Engineer: A tryptophan stands out among the strands where our 93-residue minibinder meets its target, a bacterial cytoplasmic protein.

The target reads: MRRIVWTFSLLSLAISAALAQDPVKVDPKHYKVEFENAQVRIMRVIRGPHEKSPLHEHPNYIAIYLTDGPGGRKAKTAQWRDAIKHEEENATDKATETVVVELKPTRAPGK

The starting binder reads: SDDDDDDDDSKESIQAIVQALLREVPDFKNNRRSLAIVVALAFISPDDFSSIVQDAISAYRKASSSKDEDDVYELAKSLLKKNGIEFSDDDDS

Folding the sequences together gives this model.
Amino acid sequence: MRRIVWTFSLLSLAISAALAQDPVKVDPKHYKVEFENAQVRIMRVIRGPHEKSPLHEHPNYIAIYLTDGPGGRKAKTAQWRDAIKHEEENATDKATETVVVELKPTRAPGK
Amino acid sequence: SDDDDDDDDSKESIQAIVQALLREVPDFKNNRRSLAIVVALAFISPDDFSSIVQDAISAYRKASSSKDEDDVYELAKSLLKKNGIEFSDDDDS
Repeated sequence: MRRIVWTFSLLSLAISAALAQDPVKVDPKHYKVEFENAQVRIMRVIRGPHEKSPLHEHPNYIAIYLTDGPGGRKAKTAQWRDAIKHEEENATDKATETVVVELKPTRAPGK
Repeated sequence: SDDDDDDDDSKESIQAIVQALLREVPDFKNNRRSLAIVVALAFISPDDFSSIVQDAISAYRKASSSKDEDDVYELAKSLLKKNGIEFSDDDDS
């Protein structure tokens, strides 16, 4: 029973990935697209004090912190981040600004 | 003397500069980590972005025989560091 369900889930998973929670769609207040092409999408992410972002998903990306941020994140640092699905909160009294550079999946037709 | 040189259209210039990078250094198409680093510099050092991309193209052309993914990645990380951004190896918290 479960083995058969998992087999069909491979096809459903591909369709569900096309409907994944895009931060620009679920959190347009905080995520502004600055540049996009076939390989990357660059977003400026600004959160005011104590603002939250709902559950959203990133492919592999680079986070570049322009301000200090929660979790000990330091201004003027960049981190490689593996694909993740998460919520976020600016639990500080200062606005935070981050440049997020997503790497697009290579599944596109290439045209 | 005027602030209005040819740099006022910086966002349109960013797209044109990135497209030129992809034409001049096709290896960035296959090394999207390195592309992501270089393009992110447009938002950290917008006044320097054109020169940063020119440096990347020049370094790529001078590397005549060993242009693999690691060489392009190290180049991109060095450009980020030249612009005051410390890149960390983020394999854990």

Analyst: That is target W80. The binder's third helix lies across the neighbouring hydrophobic surface, its first helix touches target F35, and its tail pairs with the strand at target K76 to A78. All structures and binding changes here are computed predictions, not observations.

Engineer: The first step is D7S+E86P, both in binder loops. D7 has no steady contact, while E86 makes backbone hydrogen bonds with target K76 and A78. How does recognition change?

Analyst: Predicted recognition worsens sharply, and the start remains the current lead. No reliable pose emerges. Proline may disturb the strand pairing, but this step cannot separate the swaps.

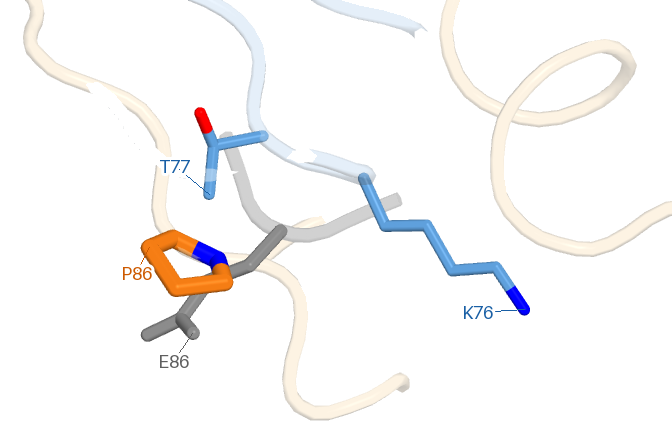
E86P near target K76 and T77, with the old side chain gray, the new one orange and target residues blue. These views use one predicted model apiece and draw its polar contacts as dashes; a bond that most other predictions lack is treated as absent in the text.

Engineer: In I14A+A36Q, first-helix I14 grazes target F35, and third-helix A36 rests on target V101 and L103. Does this improve or spoil binding?

Analyst: It tends to spoil predicted binding. The pose is uncertain, so I can only suggest that glutamine is too large and polar for that patch.

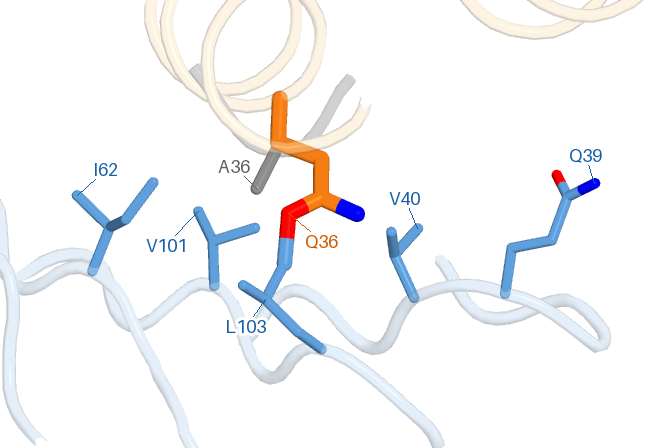
A36Q with target I62, V101 and L103.

Engineer: What is your estimate for E86P alone, at that backbone pairing?

Analyst: Binding weakens, by this estimate. Proline touches target T77 and keeps the A78 bond but loses the one to K76, probably because it has no backbone NH to donate.

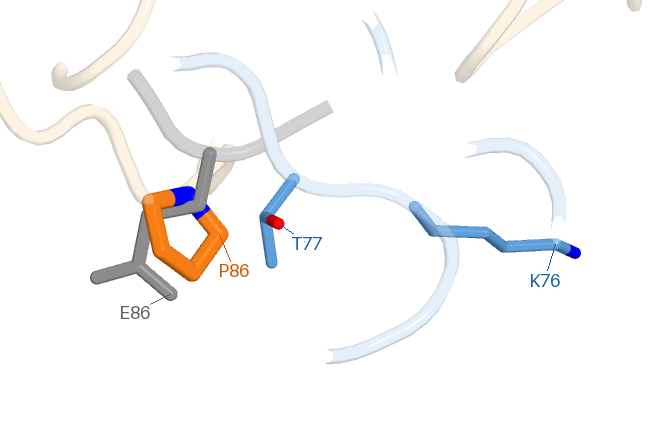
E86P beside target K76 and T77.

Engineer: Would L35N+D90P outcompete the current lead? Third-helix L35 contacts target Q39 and V40, and D90 in the tail brushes target Q79 and W80.

Analyst: No, it is predicted to lose. P90 settles against target Q79, but N35 finds no steady partner. Losing leucine's hydrophobic contact may outweigh that gain.

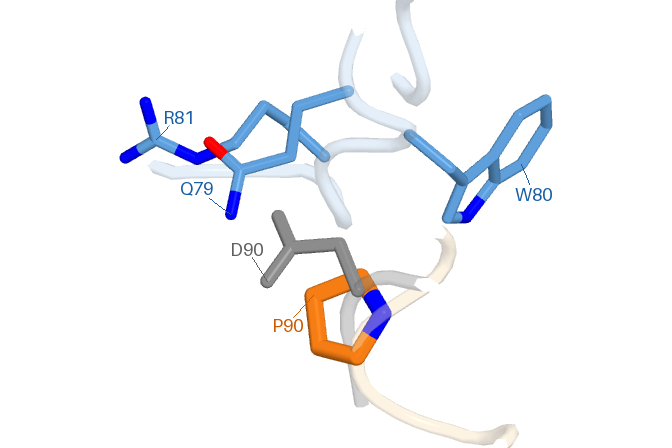
D90P near target Q79, W80 and R81.

Engineer: Tail residue S88 bonds to the backbone of target A78 through both backbone and side chain. How does S88G alter recognition?

Analyst: Modelled recognition worsens. Only the backbone bond survives, so the hydroxyl probably helps fasten the tail, and glycine may add unwanted flexibility.

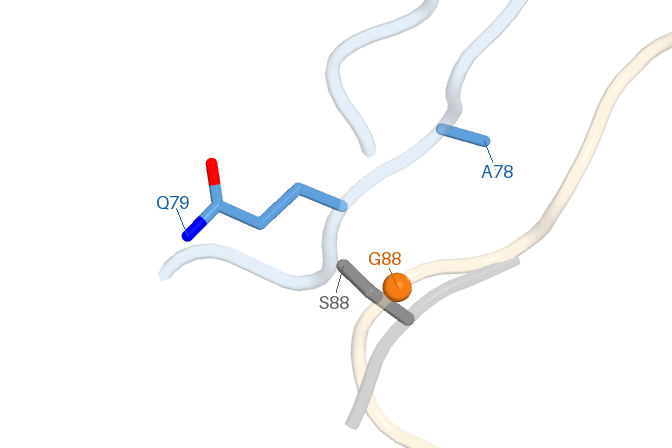
S88G beside target A78 and Q79.

Engineer: Next is N31Y+I44L. Loop residue N31 has no steady contact, and third-helix I44 lies on target I64 and L66. Does this help or hurt?

Analyst: It greatly improves predicted binding and becomes the current lead, so both swaps carry forward. L44 touches target I64, K76 and T77, while Y31 has no steady partner. Leucine's different branching may seat the helix better, though neither swap is isolated.

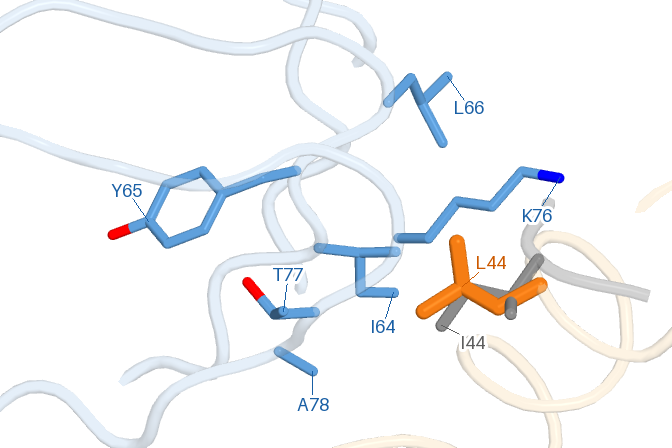
I44L among target I64, L66, K76 and T77, with the old binder overlaid on the new pose.

Engineer: What about V18F+R32L? First-helix V18 touches target F35. Third-helix R32 lies along target Q39, V40 and L103 and hydrogen-bonds to the backbone of target K104.

Analyst: Binding is estimated to weaken. F18 adds target V40, but L32 retains only L103. The missing hydrogen bond is a plausible cause.

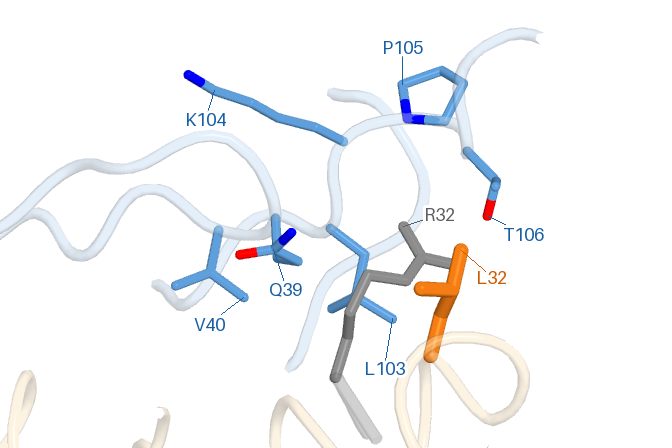
R32L near target Q39, L103 and K104.

Engineer: Would R32N, a polar replacement for that K104-bonding arginine, beat the current lead?

Analyst: No, the prediction has it losing. Asparagine bonds to target Q39 and touches L103, but appears too short to reach K104.

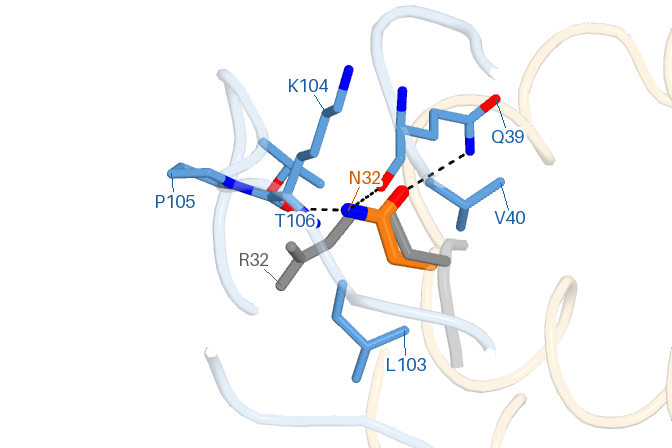
R32N near target Q39, L103 and K104.

Engineer: How does R32Y, at the same position, affect recognition?

Analyst: Predicted recognition is much worse. The pose shifts, and tyrosine keeps only target L103. A rigid ring seems unable to follow arginine's path to K104.

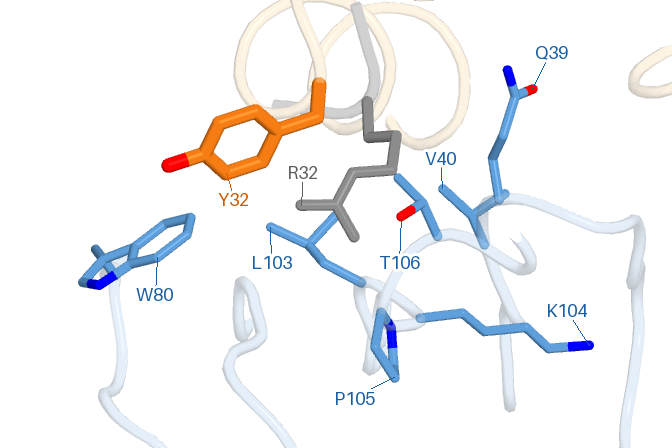
R32Y with target Q39, W80, L103 and K104.

Engineer: Third-helix F43 sits against target R44, L66 and V99. Does F43W improve or spoil binding?

Analyst: It spoils modelled binding badly. Tryptophan trades all three contacts for target E34, suggesting that the double ring is too bulky for this spot.

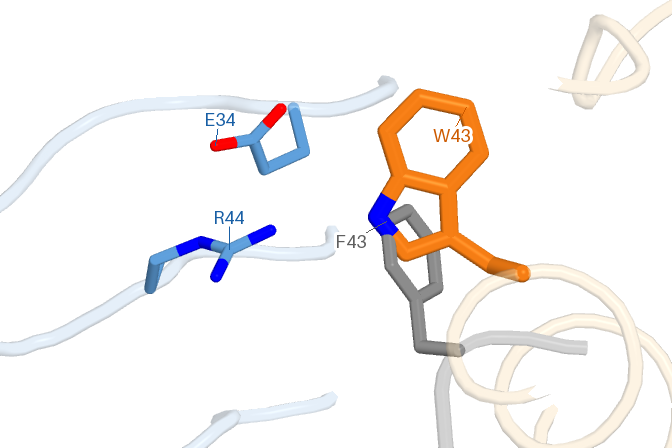
F43W with target E34 and R44, with the old binder overlaid on the new pose.

Engineer: What do you estimate for R32H, again replacing the arginine that reaches target K104?

Analyst: A large weakening is predicted. Histidine touches only target L103. It can donate hydrogen bonds, but apparently lacks the reach.

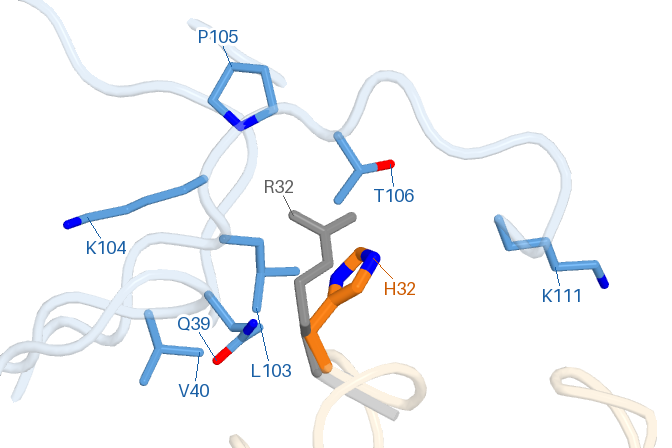
R32H near target Q39, L103 and K104.

Engineer: Would L35A+L44Q outcompete the current lead? Binder L35 rests on target V40, and binder L44 on target I64, K76 and T77.

Analyst: No, it is expected to lose heavily. A35 has no steady contact, and Q44 touches only target L66. Both ends of the helix give up hydrophobic packing, and either loss could matter.

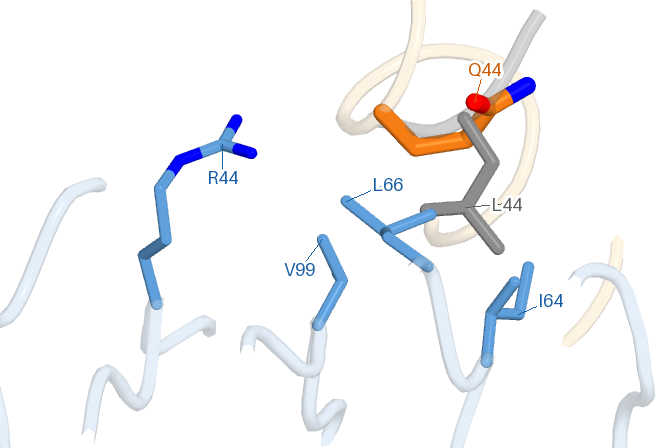
L44Q with target I64 and L66, with the old binder overlaid on the new pose.

Engineer: K11R+R32K changes a loop lysine with no steady contact and the arginine bonded to target K104. What happens to recognition?

Analyst: Predicted recognition improves, and both swaps enter the current lead. R11 grazes target R44, while K32 keeps Q39, L103 and the K104 bond. A long, flexible donor seems to suit position 32, but the contacts do not explain the gain or assign it to either swap.

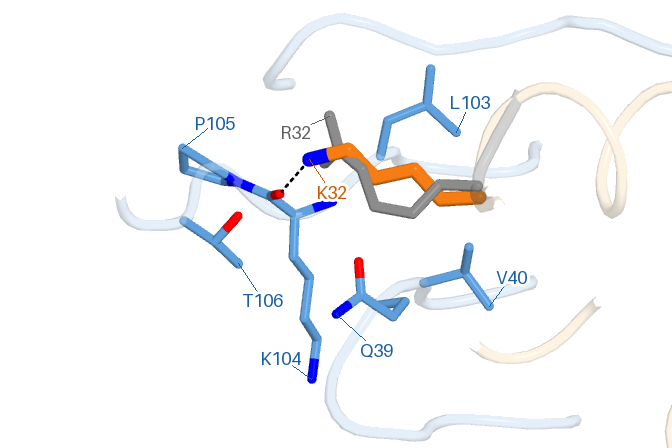
R32K near target Q39, L103 and K104.

Engineer: Does I14N+F87W help or hurt? Binder I14 now contacts target E34, I42 and V99, and tail residue F87 contacts target I62, A78, Q79 and W80.

Analyst: It tends to hurt predicted binding. W87 keeps the same partners, but N14 loses its own and the pose shifts. Either the polar swap or the larger ring could be responsible.

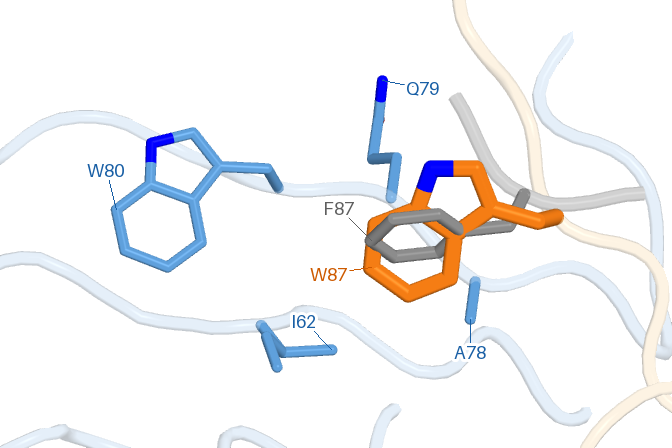
F87W among target I62, A78, Q79 and W80.

Engineer: Binder F43 now touches target L66 and V99. What is your estimate for F43Y?

Analyst: Binding strengthens, by this estimate, making it the current lead. Tyrosine contacts target I42, I64 and V99 and hydrogen-bonds to E34. It probably combines a ring of suitable size with a hydroxyl that reaches the acid.

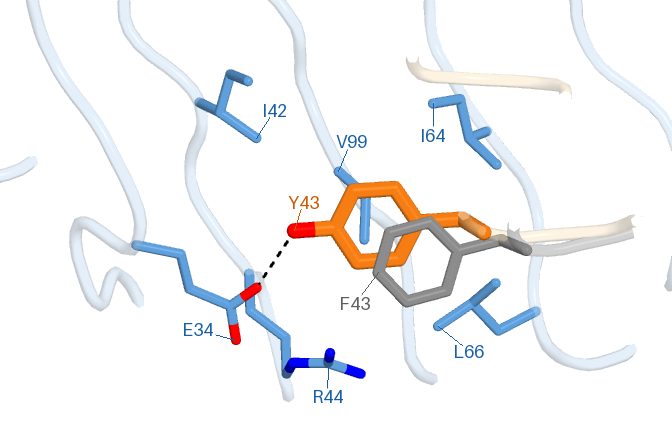
F43Y with target E34, I42, I64 and V99.

Engineer: Would I14N+A36M beat that? Binder I14 only brushes target E34, F35 and I42 here, and binder A36 nestles against target I62 and V101.

Analyst: No, it is predicted to fall far behind. N14 has no steady contact. M36 reaches target I62, W80 and L103, but binder K32 loses target Q39 and binder L35 loses target V40. Methionine may prop the helix away, though I14N could contribute.

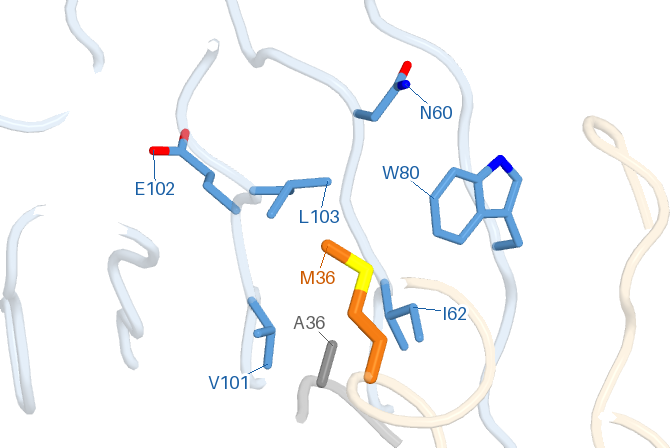
A36M among target I62, W80, V101 and L103.

Engineer: How does V18S alter recognition, given that valine's contact with target F35?

Analyst: Computed recognition worsens greatly. Serine only skims target F35 and N37, and binder Q15 also loses F35. That aromatic ring probably needs a hydrophobic partner.

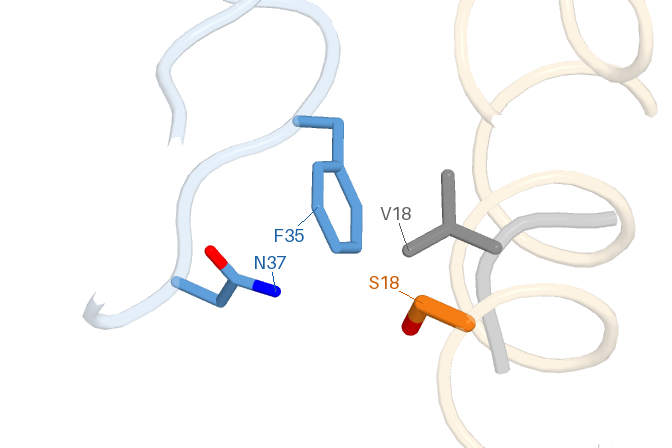
V18S beside target F35 and N37.

Engineer: Which design is best overall?

Analyst: The one carrying K11R+N31Y+R32K+F43Y+I44L. It has a confidently modelled interface and is predicted to bind far better than the start.

Its sequence is: SDDDDDDDDSRESIQAIVQALLREVPDFKNYKRSLAIVVALAYLSPDDFSSIVQDAISAYRKASSSKDEDDVYELAKSLLKKNGIEFSDDDDS

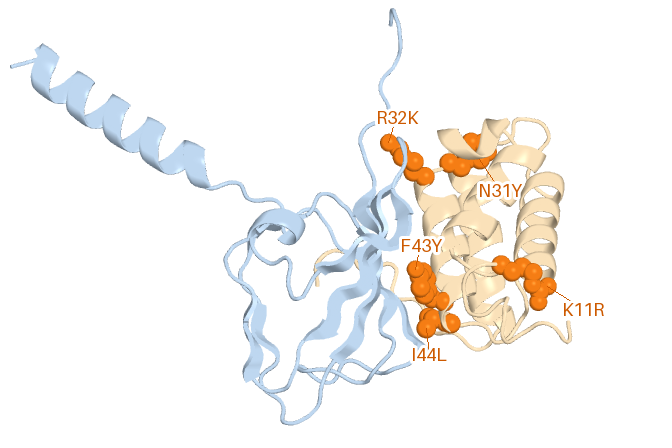
The final complex, with the target pale blue, the binder pale orange and side chains that differ from the start as orange spheres.

Engineer: So what does this target want from a binder?

Analyst: The predictions favor a helix lying close against its hydrophobic strands. That means tyrosine at binder 43, bonding to target E34, and lysine or arginine at 32, reaching the target K104 backbone. Binder valine 18 should cover target F35, and the tail should keep its strand pairing, with serine at 88 and F87 beside target W80. With less certainty, because those swaps came in pairs, they favor leucines at binder 35 and 44, isoleucine at 14 and a small alanine at 36. On the binder, avoid short or ringed side chains at 32, tryptophan at 43, proline at 86, glycine at 88 and polar replacements at the hydrophobic contacts.